The antibody Fv covers a surface of the inhibitor I9 domain of Arabidopsis thaliana subtilisin-like protease SBT3.1 where aromatic and aliphatic strand residues meet a histidine-bearing loop and an adjoining helix.

Target sequence: VYIFYLGERKHDDPNLVTQSHLEILKSVLGSEEATNKSMVYSYHHGFSGFAAKLKPAEAEKLKKHPEVIILLENRK

Starting design: VH: QVQLVQSGAEVKKPGASVKVSCKAFGYTFEILEYHWVRQAPGQGLEWVGWIVEFSGNTRYAQKFQGRVTMTRDTSISTAYMELSRLRSDDTAVYYCARPSDYNPNLLDSWGQGTMVTVSS VL: DIQMTQSPSSVSASVGDRVTIACQASQYVYTNLNWYQQRPGKAPQLLIYAASNLHSGVPSRFSGSGSGTDFTLTINSLQPEDFATYYCQQTYYSSFTFGGGTKLEIK

Computed backbone of the complex, before any changes:
Amino acid sequence: VYIFYLGERKHDDPNLVTQSHLEILKSVLGSEEATNKSMVYSYHHGFSGFAAKLKPAEAEKLKKHPEVIILLENRK
Amino acid sequence: QVQLVQSGAEVKKPGASVKVSCKAFGYTFEILEYHWVRQAPGQGLEWVGWIVEFSGNTRYAQKFQGRVTMTRDTSISTAYMELSRLRSDDTAVYYCARPSDYNPNLLDSWGQGTMVTVSS
Amino acid sequence: DIQMTQSPSSVSASVGDRVTIACQASQYVYTNLNWYQQRPGKAPQLLIYAASNLHSGVPSRFSGSGSGTDFTLTINSLQPEDFATYYCQQTYYSSFTFGGGTKLEIK
Repeated sequence: VYIFYLGERKHDDPNLVTQSHLEILKSVLGSEEATNKSMVYSYHHGFSGFAAKLKPAEAEKLKKHPEVIILLENRK
Repeated sequence: QVQLVQSGAEVKKPGASVKVSCKAFGYTFEILEYHWVRQAPGQGLEWVGWIVEFSGNTRYAQKFQGRVTMTRDTSISTAYMELSRLRSDDTAVYYCARPSDYNPNLLDSWGQGTMVTVSS
Repeated sequence: DIQMTQSPSSVSASVGDRVTIACQASQYVYTNLNWYQQRPGKAPQLLIYAASNLHSGVPSRFSGSGSGTDFTLTINSLQPEDFATYYCQQTYYSSFTFGGGTKLEIK
């Protein structure tokens, strides 16, 4: 599981924040089905970010996405 | 696993201020918050607010806007909650808590609580 | 801030009984709802997260259900250690609001 920190949220509506996370994830996974199965959580309080189940190559590709500030690795 | 140790009990008069500290021992995920939750004797849990360790950004419950200030010192892994213009109904145990770094919607680490008593 | 309403405020029950506790949010929170157990003199402990998922080490007699605004905690076959106060908490909005609590007492 990888965690992507995106900085501060860009929308007041938590649904729009979550949709933006899904769009970012979809940009690497290619389909809504793969994206929904990959997403573990979307977070929109102290920071904007999400966790996803990804292959290492997919995580590295997402790390390069313009909105991704920090990629954090799996933890127990 | 983080352990949260809070400062000791305080006795204050109405109109005074109190500052409670919460020191984290162990790993902290710095983009996460310290949360503060209080509980008056015999009453329920009341969320007070949070402060992000990394950025210092805060969110306070509406009830406490203008009376609460949350700060942190990242160099010593310590968060602070200051409550001003105390009144008798501020008498409560004040807990700090941190989210799980696995799922930050979960408050799974709690301090031991700090009793703040406001009496004349 | 969103309001969380628990009912009942207290319930008396016997060991072996099935107990149901309700929590209602004033606004739609999807499944962003946690349940906590608090024993006297102790800090709260997480029981259920995301409406229906048991936290690690929580016995299977506890279950949660619901989405949107209406949520339920169920305890099947009560044990002596289950007599405590239970709180719901929403985490959809940034104010992590708690419900008022439900005290579960021995009958």

All structures and binding outcomes here are computed, and would need experiments to confirm them. Numbering is sequential along each chain; binder residues are marked VH or VL, and unmarked residues belong to the target.

Initially, CDR-H1 lies against Tyr5, Phe47 and Leu72, CDR-H2 against His45 and Gly46, and CDR-H3 against Tyr41, Tyr43 and Phe47. VL reaches Pro14, Asn15 and the histidine loop.

## Round 1: VH 105

The interaction made by the VH Asn105→Leu variant is predicted to lose strength against the starting design. The CDR-H3 asparagine rests against Tyr43. Leucine is similar in size but has no side-chain hydrogen-bonding groups, which may matter, although the variant cannot be placed reliably.

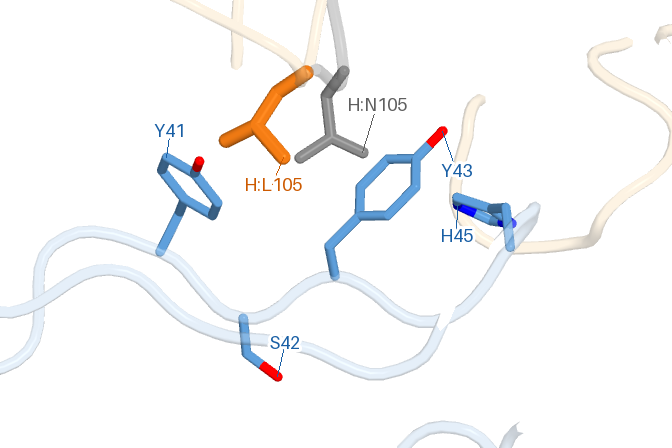
VH Asn105→Leu overlaid on the earlier pose, with the old side chain gray, the new one orange and target Tyr41, Ser42, Tyr43 and His45 blue. The close-ups each come from a single predicted structure, whose polar contacts are dashed; the text counts only contacts that most of the models share.

## Round 2: VH 31

For VH Ile31→Phe, the computation gives tighter binding, and the mutation is carried forward. This CDR-H1 position keeps its contacts with Tyr5 and Phe47 and now also reaches Leu72, while VH Phe29 gains Tyr43 and Phe47. The larger ring probably fills the hydrophobic patch better, outweighing a lost hydrogen bond between VH Glu33 and Tyr43.

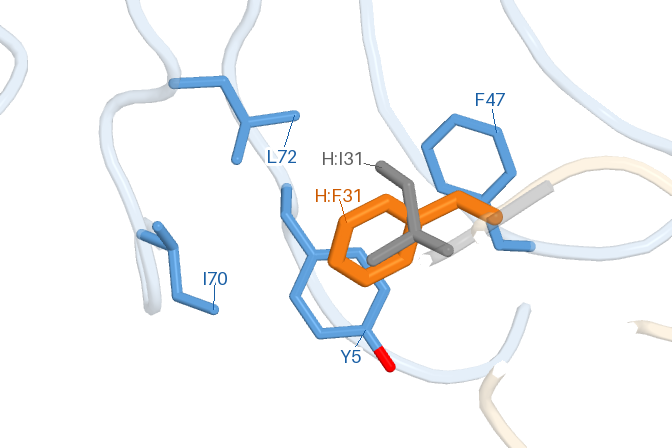
VH Ile31→Phe beside target Tyr5, Phe47, Ile70 and Leu72.

## Round 3: VH 59

This round examines VH Arg59→Asp, which is predicted to reduce binding greatly. The CDR-H2 arginine lies near the similarly charged Arg9, so an acid might seem a better partner. Yet no dependable bound arrangement emerges, and the contacts do not explain the loss.

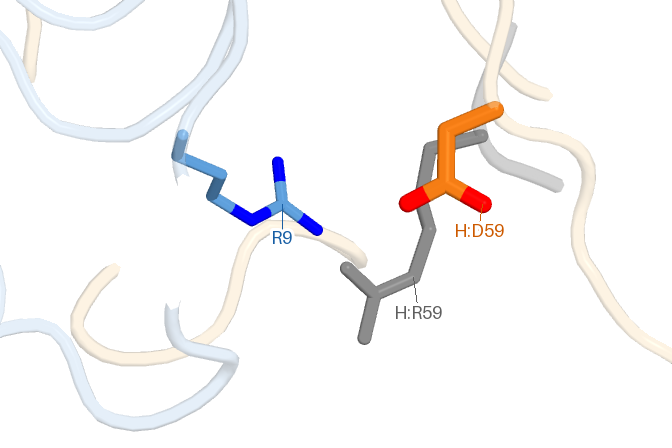
VH Arg59→Asp beside target Arg9.

## Round 4: VH 29

For predicted binding, VH Phe29→Asp is highly detrimental. The CDR-H1 ring sits among Ile3, Tyr43, Phe47 and Leu72. The variant's placement is uncertain, but a small, charged side chain would presumably sacrifice this packing and be costly to bury.

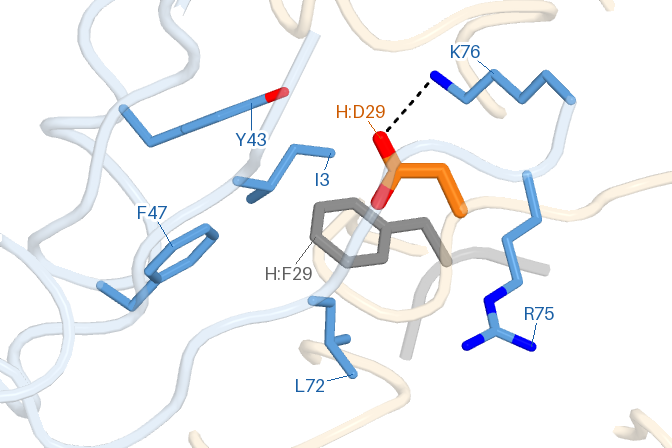
VH Phe29→Asp with target Ile3, Tyr43, Phe47 and Leu72.

## Round 5: VH 32

The modelled interaction of the VH Leu32→Phe variant loses strength against the best design so far. This CDR-H1 residue trades Tyr43 for Phe47. Despite some gains nearby, VH Phe29 loses Tyr43 and Phe47, and VH Phe31 loses Leu72, suggesting that another ring crowds its neighbours.

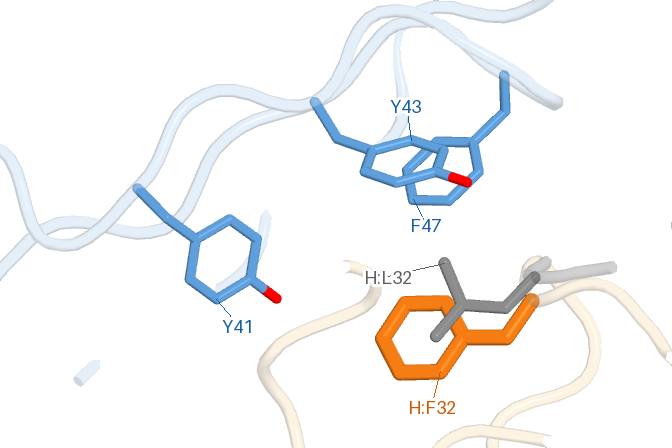
VH Leu32→Phe with target Tyr41, Tyr43 and Phe47.

## Round 6: VH 29

Computation for VH Phe29→Tyr gives weaker binding. The side chain leaves its hydrophobic site for Glu73 and Arg75, hydrogen-bonding to the latter. The hydroxyl probably favors these polar surroundings, and the new bond does not appear to repay the lost packing.

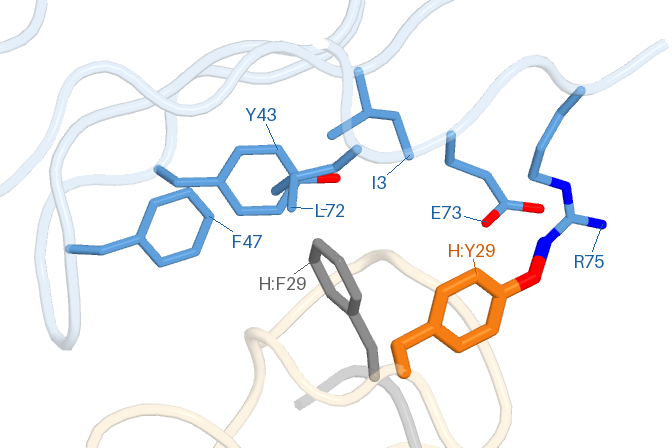
VH Phe29→Tyr with target Ile3, Tyr43, Phe47, Leu72, Glu73 and Arg75.

## Round 7: VL 92

Next comes VL Tyr92→Asp, predicted to reduce binding sharply. In the best design so far, this CDR-L3 tyrosine covers Pro14 and hydrogen-bonds to Asp13 and Asn15. The variant has no trustworthy pose; plausibly, aspartate is too short to replace the ring and is repelled by Asp13.

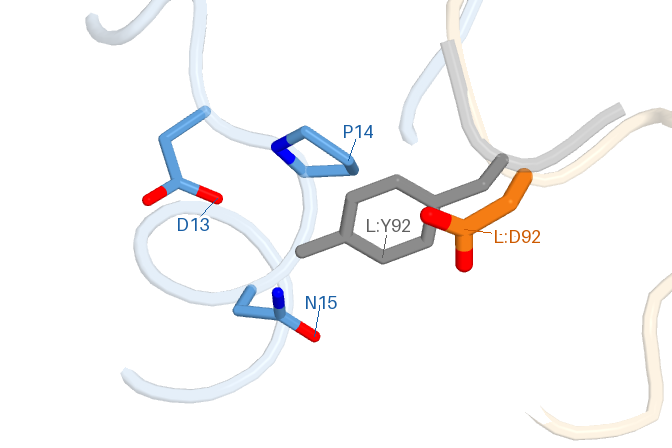
VL Tyr92→Asp beside target Asp13, Pro14 and Asn15.

## Round 8: VH 29

For binding to the target, VH Phe29→Leu is computed to be detrimental. Leucine gives up the ring's hydrophobic contacts and only grazes Glu73 and Arg75, while VH Phe31 gains Ile3 and Tyr43 but loses Tyr5. In this background, the smaller side chain seems less able to hold CDR-H1 in place.

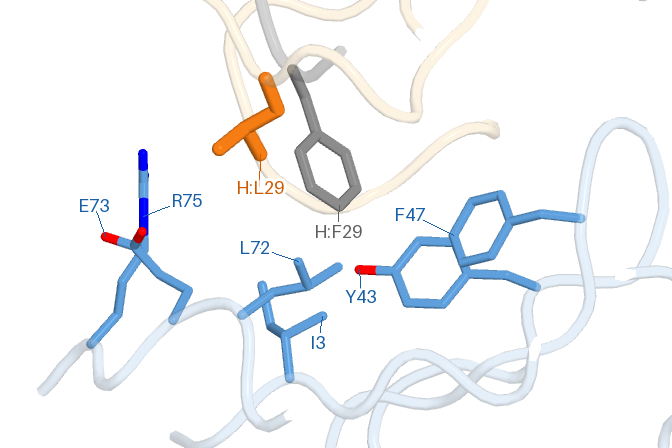
VH Phe29→Leu with target Ile3, Tyr43, Phe47, Leu72, Glu73 and Arg75.

## Round 9: VH 104

The predicted interaction of the VH Pro104→Gln variant gains greatly in strength, making it the best design so far. Proline in CDR-H3 contacts Tyr41 and Tyr43. Glutamine keeps both, reaches His45, and hydrogen-bonds to the backbone of His44 and His45, while its own backbone bonds to Tyr41. Replacing proline frees a backbone NH and supplies a side-chain amide, which likely suits the polar groups along this target loop. VH Phe31 and VH Phe54 also gain contact with Ile70.

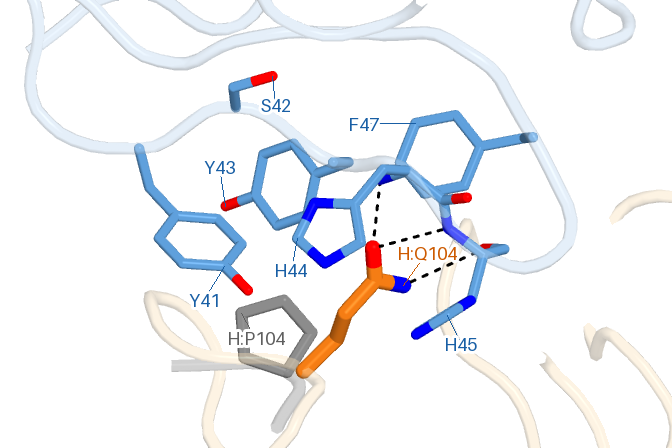
VH Pro104→Gln with target Tyr41, Tyr43, His44 and His45.

## Round 10: VH 29, 101; VL 32, 93

For VH Phe29→Leu + VH Asp101→Glu + VL Asn32→Tyr + VL Tyr93→Ser, computed binding is tighter, and all four are carried forward. VH Glu101 keeps a backbone hydrogen bond to Tyr43 and, with its longer side chain, forms a salt bridge to Arg75. In CDR-L1, where asparagine made no consistent contact, VL Tyr32 lies against Pro14, Asn15 and His44 and hydrogen-bonds to Asn15.

VH Leu29 here retains Ile3 and Tyr43 but loses Phe47, and VL position 93 remains marginal to His45. The salt bridge and new tyrosine may account for the gain, but neither is tested alone.

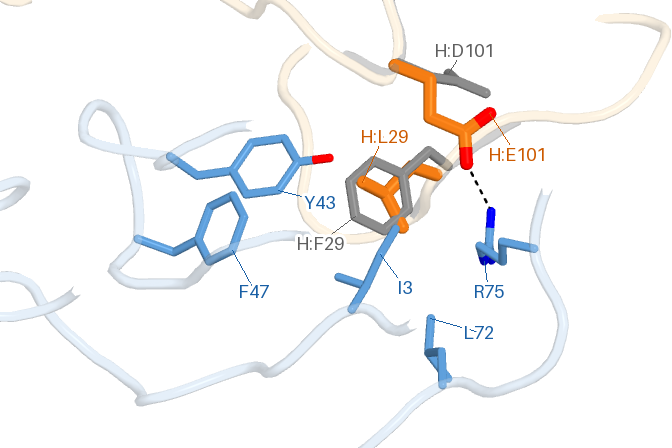
VH Phe29→Leu + VH Asp101→Glu with target Ile3, Tyr43, Phe47 and Arg75.

## Round 11: VH 29, 32, 54; VL 32

This round combines VH Leu29→Phe + VH Leu32→Asp + VH Phe54→Asn + VL Tyr32→Arg, with a large predicted reduction in binding. No reliable complex results. Polar or charged residues replace VH Leu32 against Tyr43, VH Phe54 against Tyr5 and Ile70, and VL Tyr32 against the helix, so lost packing is a plausible shared cause.

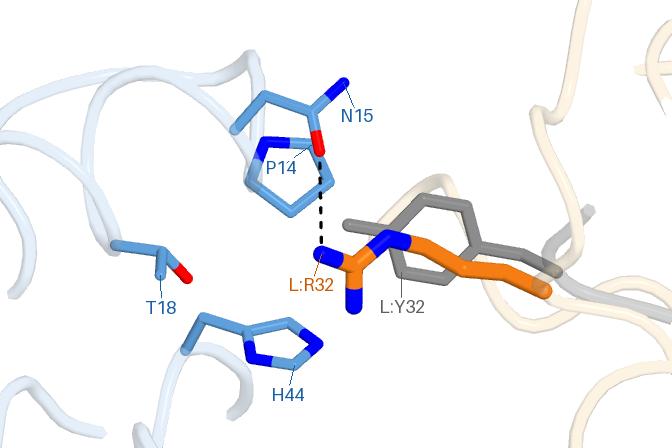
VL Tyr32→Arg with target Pro14, Asn15, Thr18 and His44.

## Round 12: VH 32, 57, 105; VL 32

For modelled binding, VH Leu32→Asn + VH Asn57→Phe + VH Asn105→Val + VL Tyr32→Met is strongly detrimental. VH position 32 releases Tyr43, and VH position 57 exchanges a hydrogen bond to Glu8 for contact with Gly46. VH Asn105 by now hydrogen-bonds to Tyr41, His44 and His45, all bonds that valine loses, while VL Met32 merely brushes Asn15. The individual costs cannot be separated.

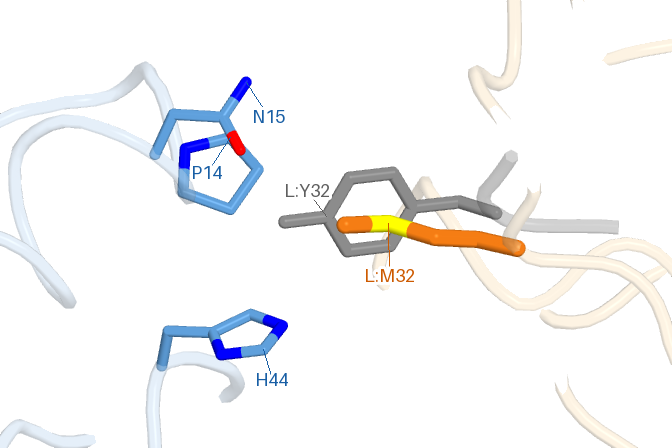
VL Tyr32→Met with target Pro14, Asn15 and His44.

## Round 13: VH 27, 102, 105; VL 32

With VH Tyr27→Asn + VH Tyr102→Arg + VH Asn105→Leu + VL Tyr32→Trp, the interaction is expected to lose much of its strength. VH position 27 loses its hydrogen bond to Arg75, and VH Arg102 abandons the nonpolar Val1, Val40 and Ala51. VH Leu105 and VL Trp32 still touch the target but no longer hydrogen-bond to it. Both polar and hydrophobic losses probably contribute.

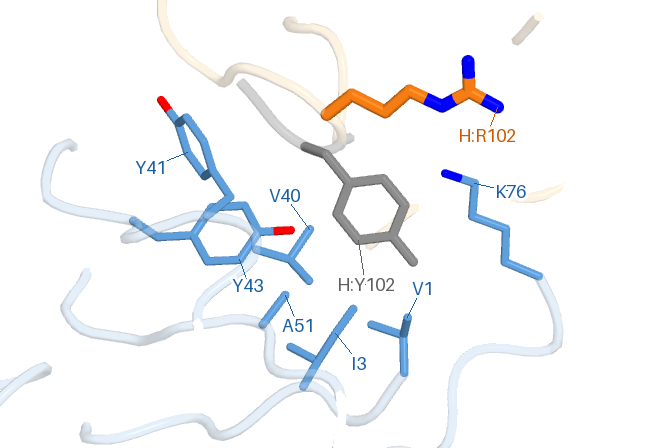
VH Tyr102→Arg with target Val1, Val40, Tyr41, Ala51 and Lys76.

## Round 14: VH 105

Computed binding for VH Asn105→Asp is essentially unaltered, and the mutation is not kept. Aspartate preserves the hydrogen bond to His44 but not those to Tyr41 and His45. A small polar group of similar shape appears to be sufficient here.

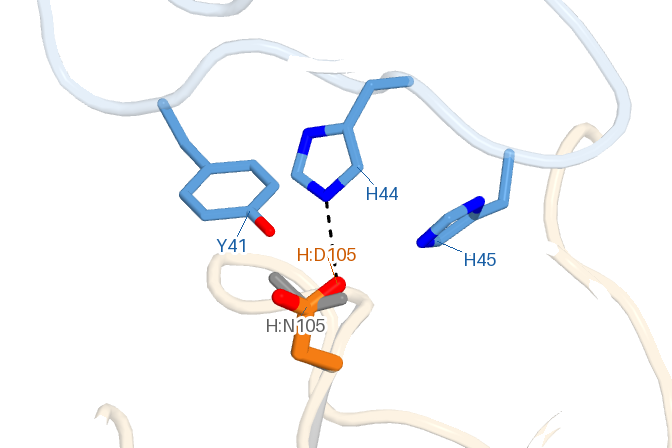
VH Asn105→Asp beside target Tyr41, His44 and His45.

## Round 15: VH 105

Here the mutation is VH Asn105→Tyr, and the prediction is greatly reduced binding. Of asparagine's hydrogen bonds, tyrosine keeps only that to His44, while lying against both histidines. VL Tyr32 loses contact with His44, and VL Thr91 its backbone bond to His45. Since aspartate is tolerated, the likely problem is bulk that disturbs the neighbouring VL contacts.

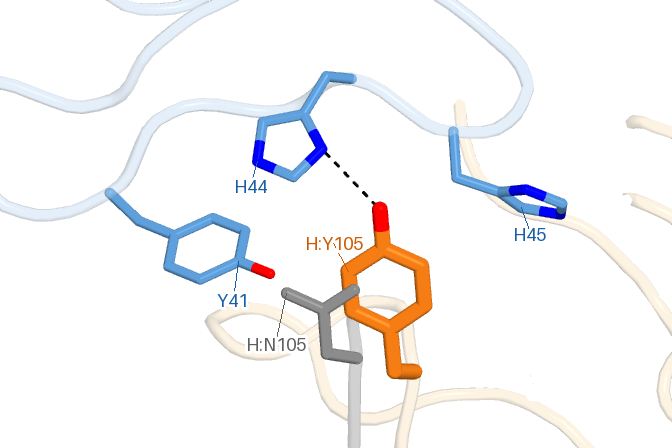
VH Asn105→Tyr beside target Tyr41, His44 and His45.

## Round 16: VH 104, 105; VL 32, 96

For predicted binding, VH Gln104→Ser + VH Asn105→Leu + VL Tyr32→Asn + VL Phe96→Leu is severely detrimental. Each replaced residue contacts His44, His45 or both. The variant cannot be positioned with confidence, but the mutations probably loosen the hold on this loop from several sides.

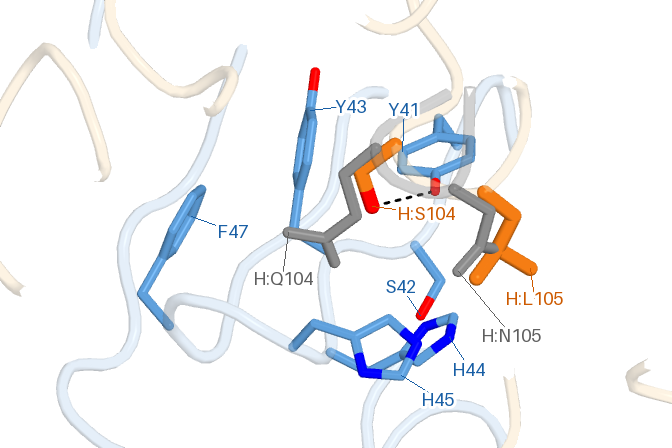
VH Gln104→Ser + VH Asn105→Leu with target Tyr41, Tyr43, His44 and His45.

## Round 17: VH 31, 101, 104; VL 32

The modelled interaction of VH Phe31→Ile + VH Glu101→Asp + VH Gln104→Pro + VL Tyr32→Gly is far weaker than that of the best design so far. The VH mutations restore starting residues, and glycine removes the ring beside Pro14. The bound geometry is unresolved, though hydrophobic packing, the Arg75 salt bridge and bonds to the histidine loop presumably suffer.

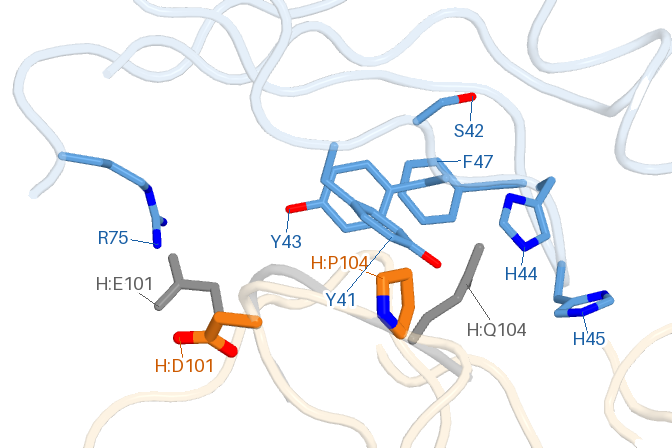
VH Gln104→Pro + VH Glu101→Asp overlaid on the earlier pose, with target Tyr41, Tyr43, His44, His45 and Arg75.

## Round 18: VH 31, 54; VL 91, 96

For VH Phe31→Leu + VH Phe54→Tyr + VL Thr91→Tyr + VL Phe96→His, computation gives much weaker binding. VH Leu31 keeps Tyr5 and Phe47 but loses Ile3, Ile70 and Leu72, and VH Tyr54 also loses Ile70. Both VL positions, previously engaged with His45, now scarcely reach it. The loss may arise at either site or both.

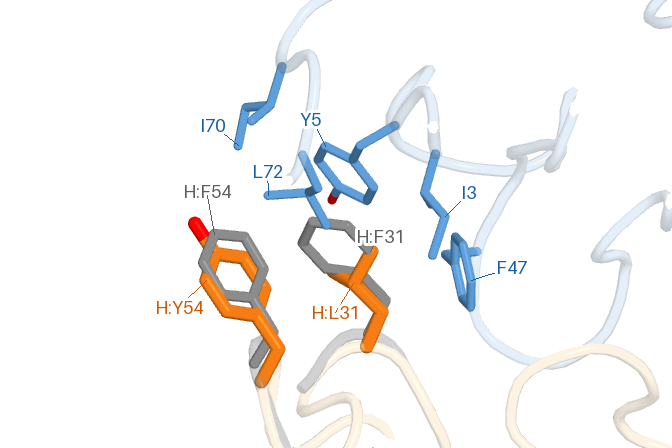
VH Phe31→Leu + VH Phe54→Tyr with target Ile3, Tyr5, Phe47, Ile70 and Leu72.

## The resulting interface

The best design overall comes from round 10 and carries VH Phe29→Leu + VH Ile31→Phe + VH Asp101→Glu + VH Pro104→Gln + VL Asn32→Tyr + VL Tyr93→Ser. Its interface is modelled with confidence, and its predicted binding is far better than at the start.

Final design: VH: QVQLVQSGAEVKKPGASVKVSCKAFGYTLEFLEYHWVRQAPGQGLEWVGWIVEFSGNTRYAQKFQGRVTMTRDTSISTAYMELSRLRSDDTAVYYCARPSEYNQNLLDSWGQGTMVTVSS VL: DIQMTQSPSSVSASVGDRVTIACQASQYVYTYLNWYQQRPGKAPQLLIYAASNLHSGVPSRFSGSGSGTDFTLTINSLQPEDFATYYCQQTYSSSFTFGGGTKLEIK

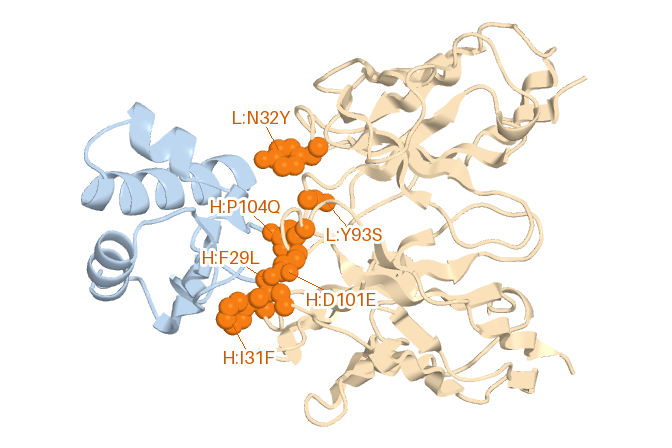
The final complex, with the target pale blue, the binder pale orange and side chains that differ from the start as orange spheres.

The predictions favor hydrophobic cover over Ile3, Tyr5, Phe47, Ile70 and Leu72, centred on phenylalanine at VH 31. Nearby, they prefer leucine to phenylalanine at VH 32 and a nonpolar residue at VH 29, where phenylalanine beats every single replacement tried, although leucine serves in the final combination. Along Tyr41 to His45, they favor hydrogen bonding from glutamine at VH 104 and a small polar residue, asparagine or aspartate, at VH 105. Beside Pro14, they favor tyrosine at VL 92.

Tyrosine at VL 32, glutamate at VH 101 opposite Arg75, and the aromatic residues at VH 54, VH 102 and VL 96 also appear useful, though only combined mutations support them. The changes to avoid, on these predictions, are aspartate in place of the packed rings at VH 29 or VL 92, leucine or tyrosine at VH 105, and reversal of the charge at VH 59, despite the nearness of Arg9.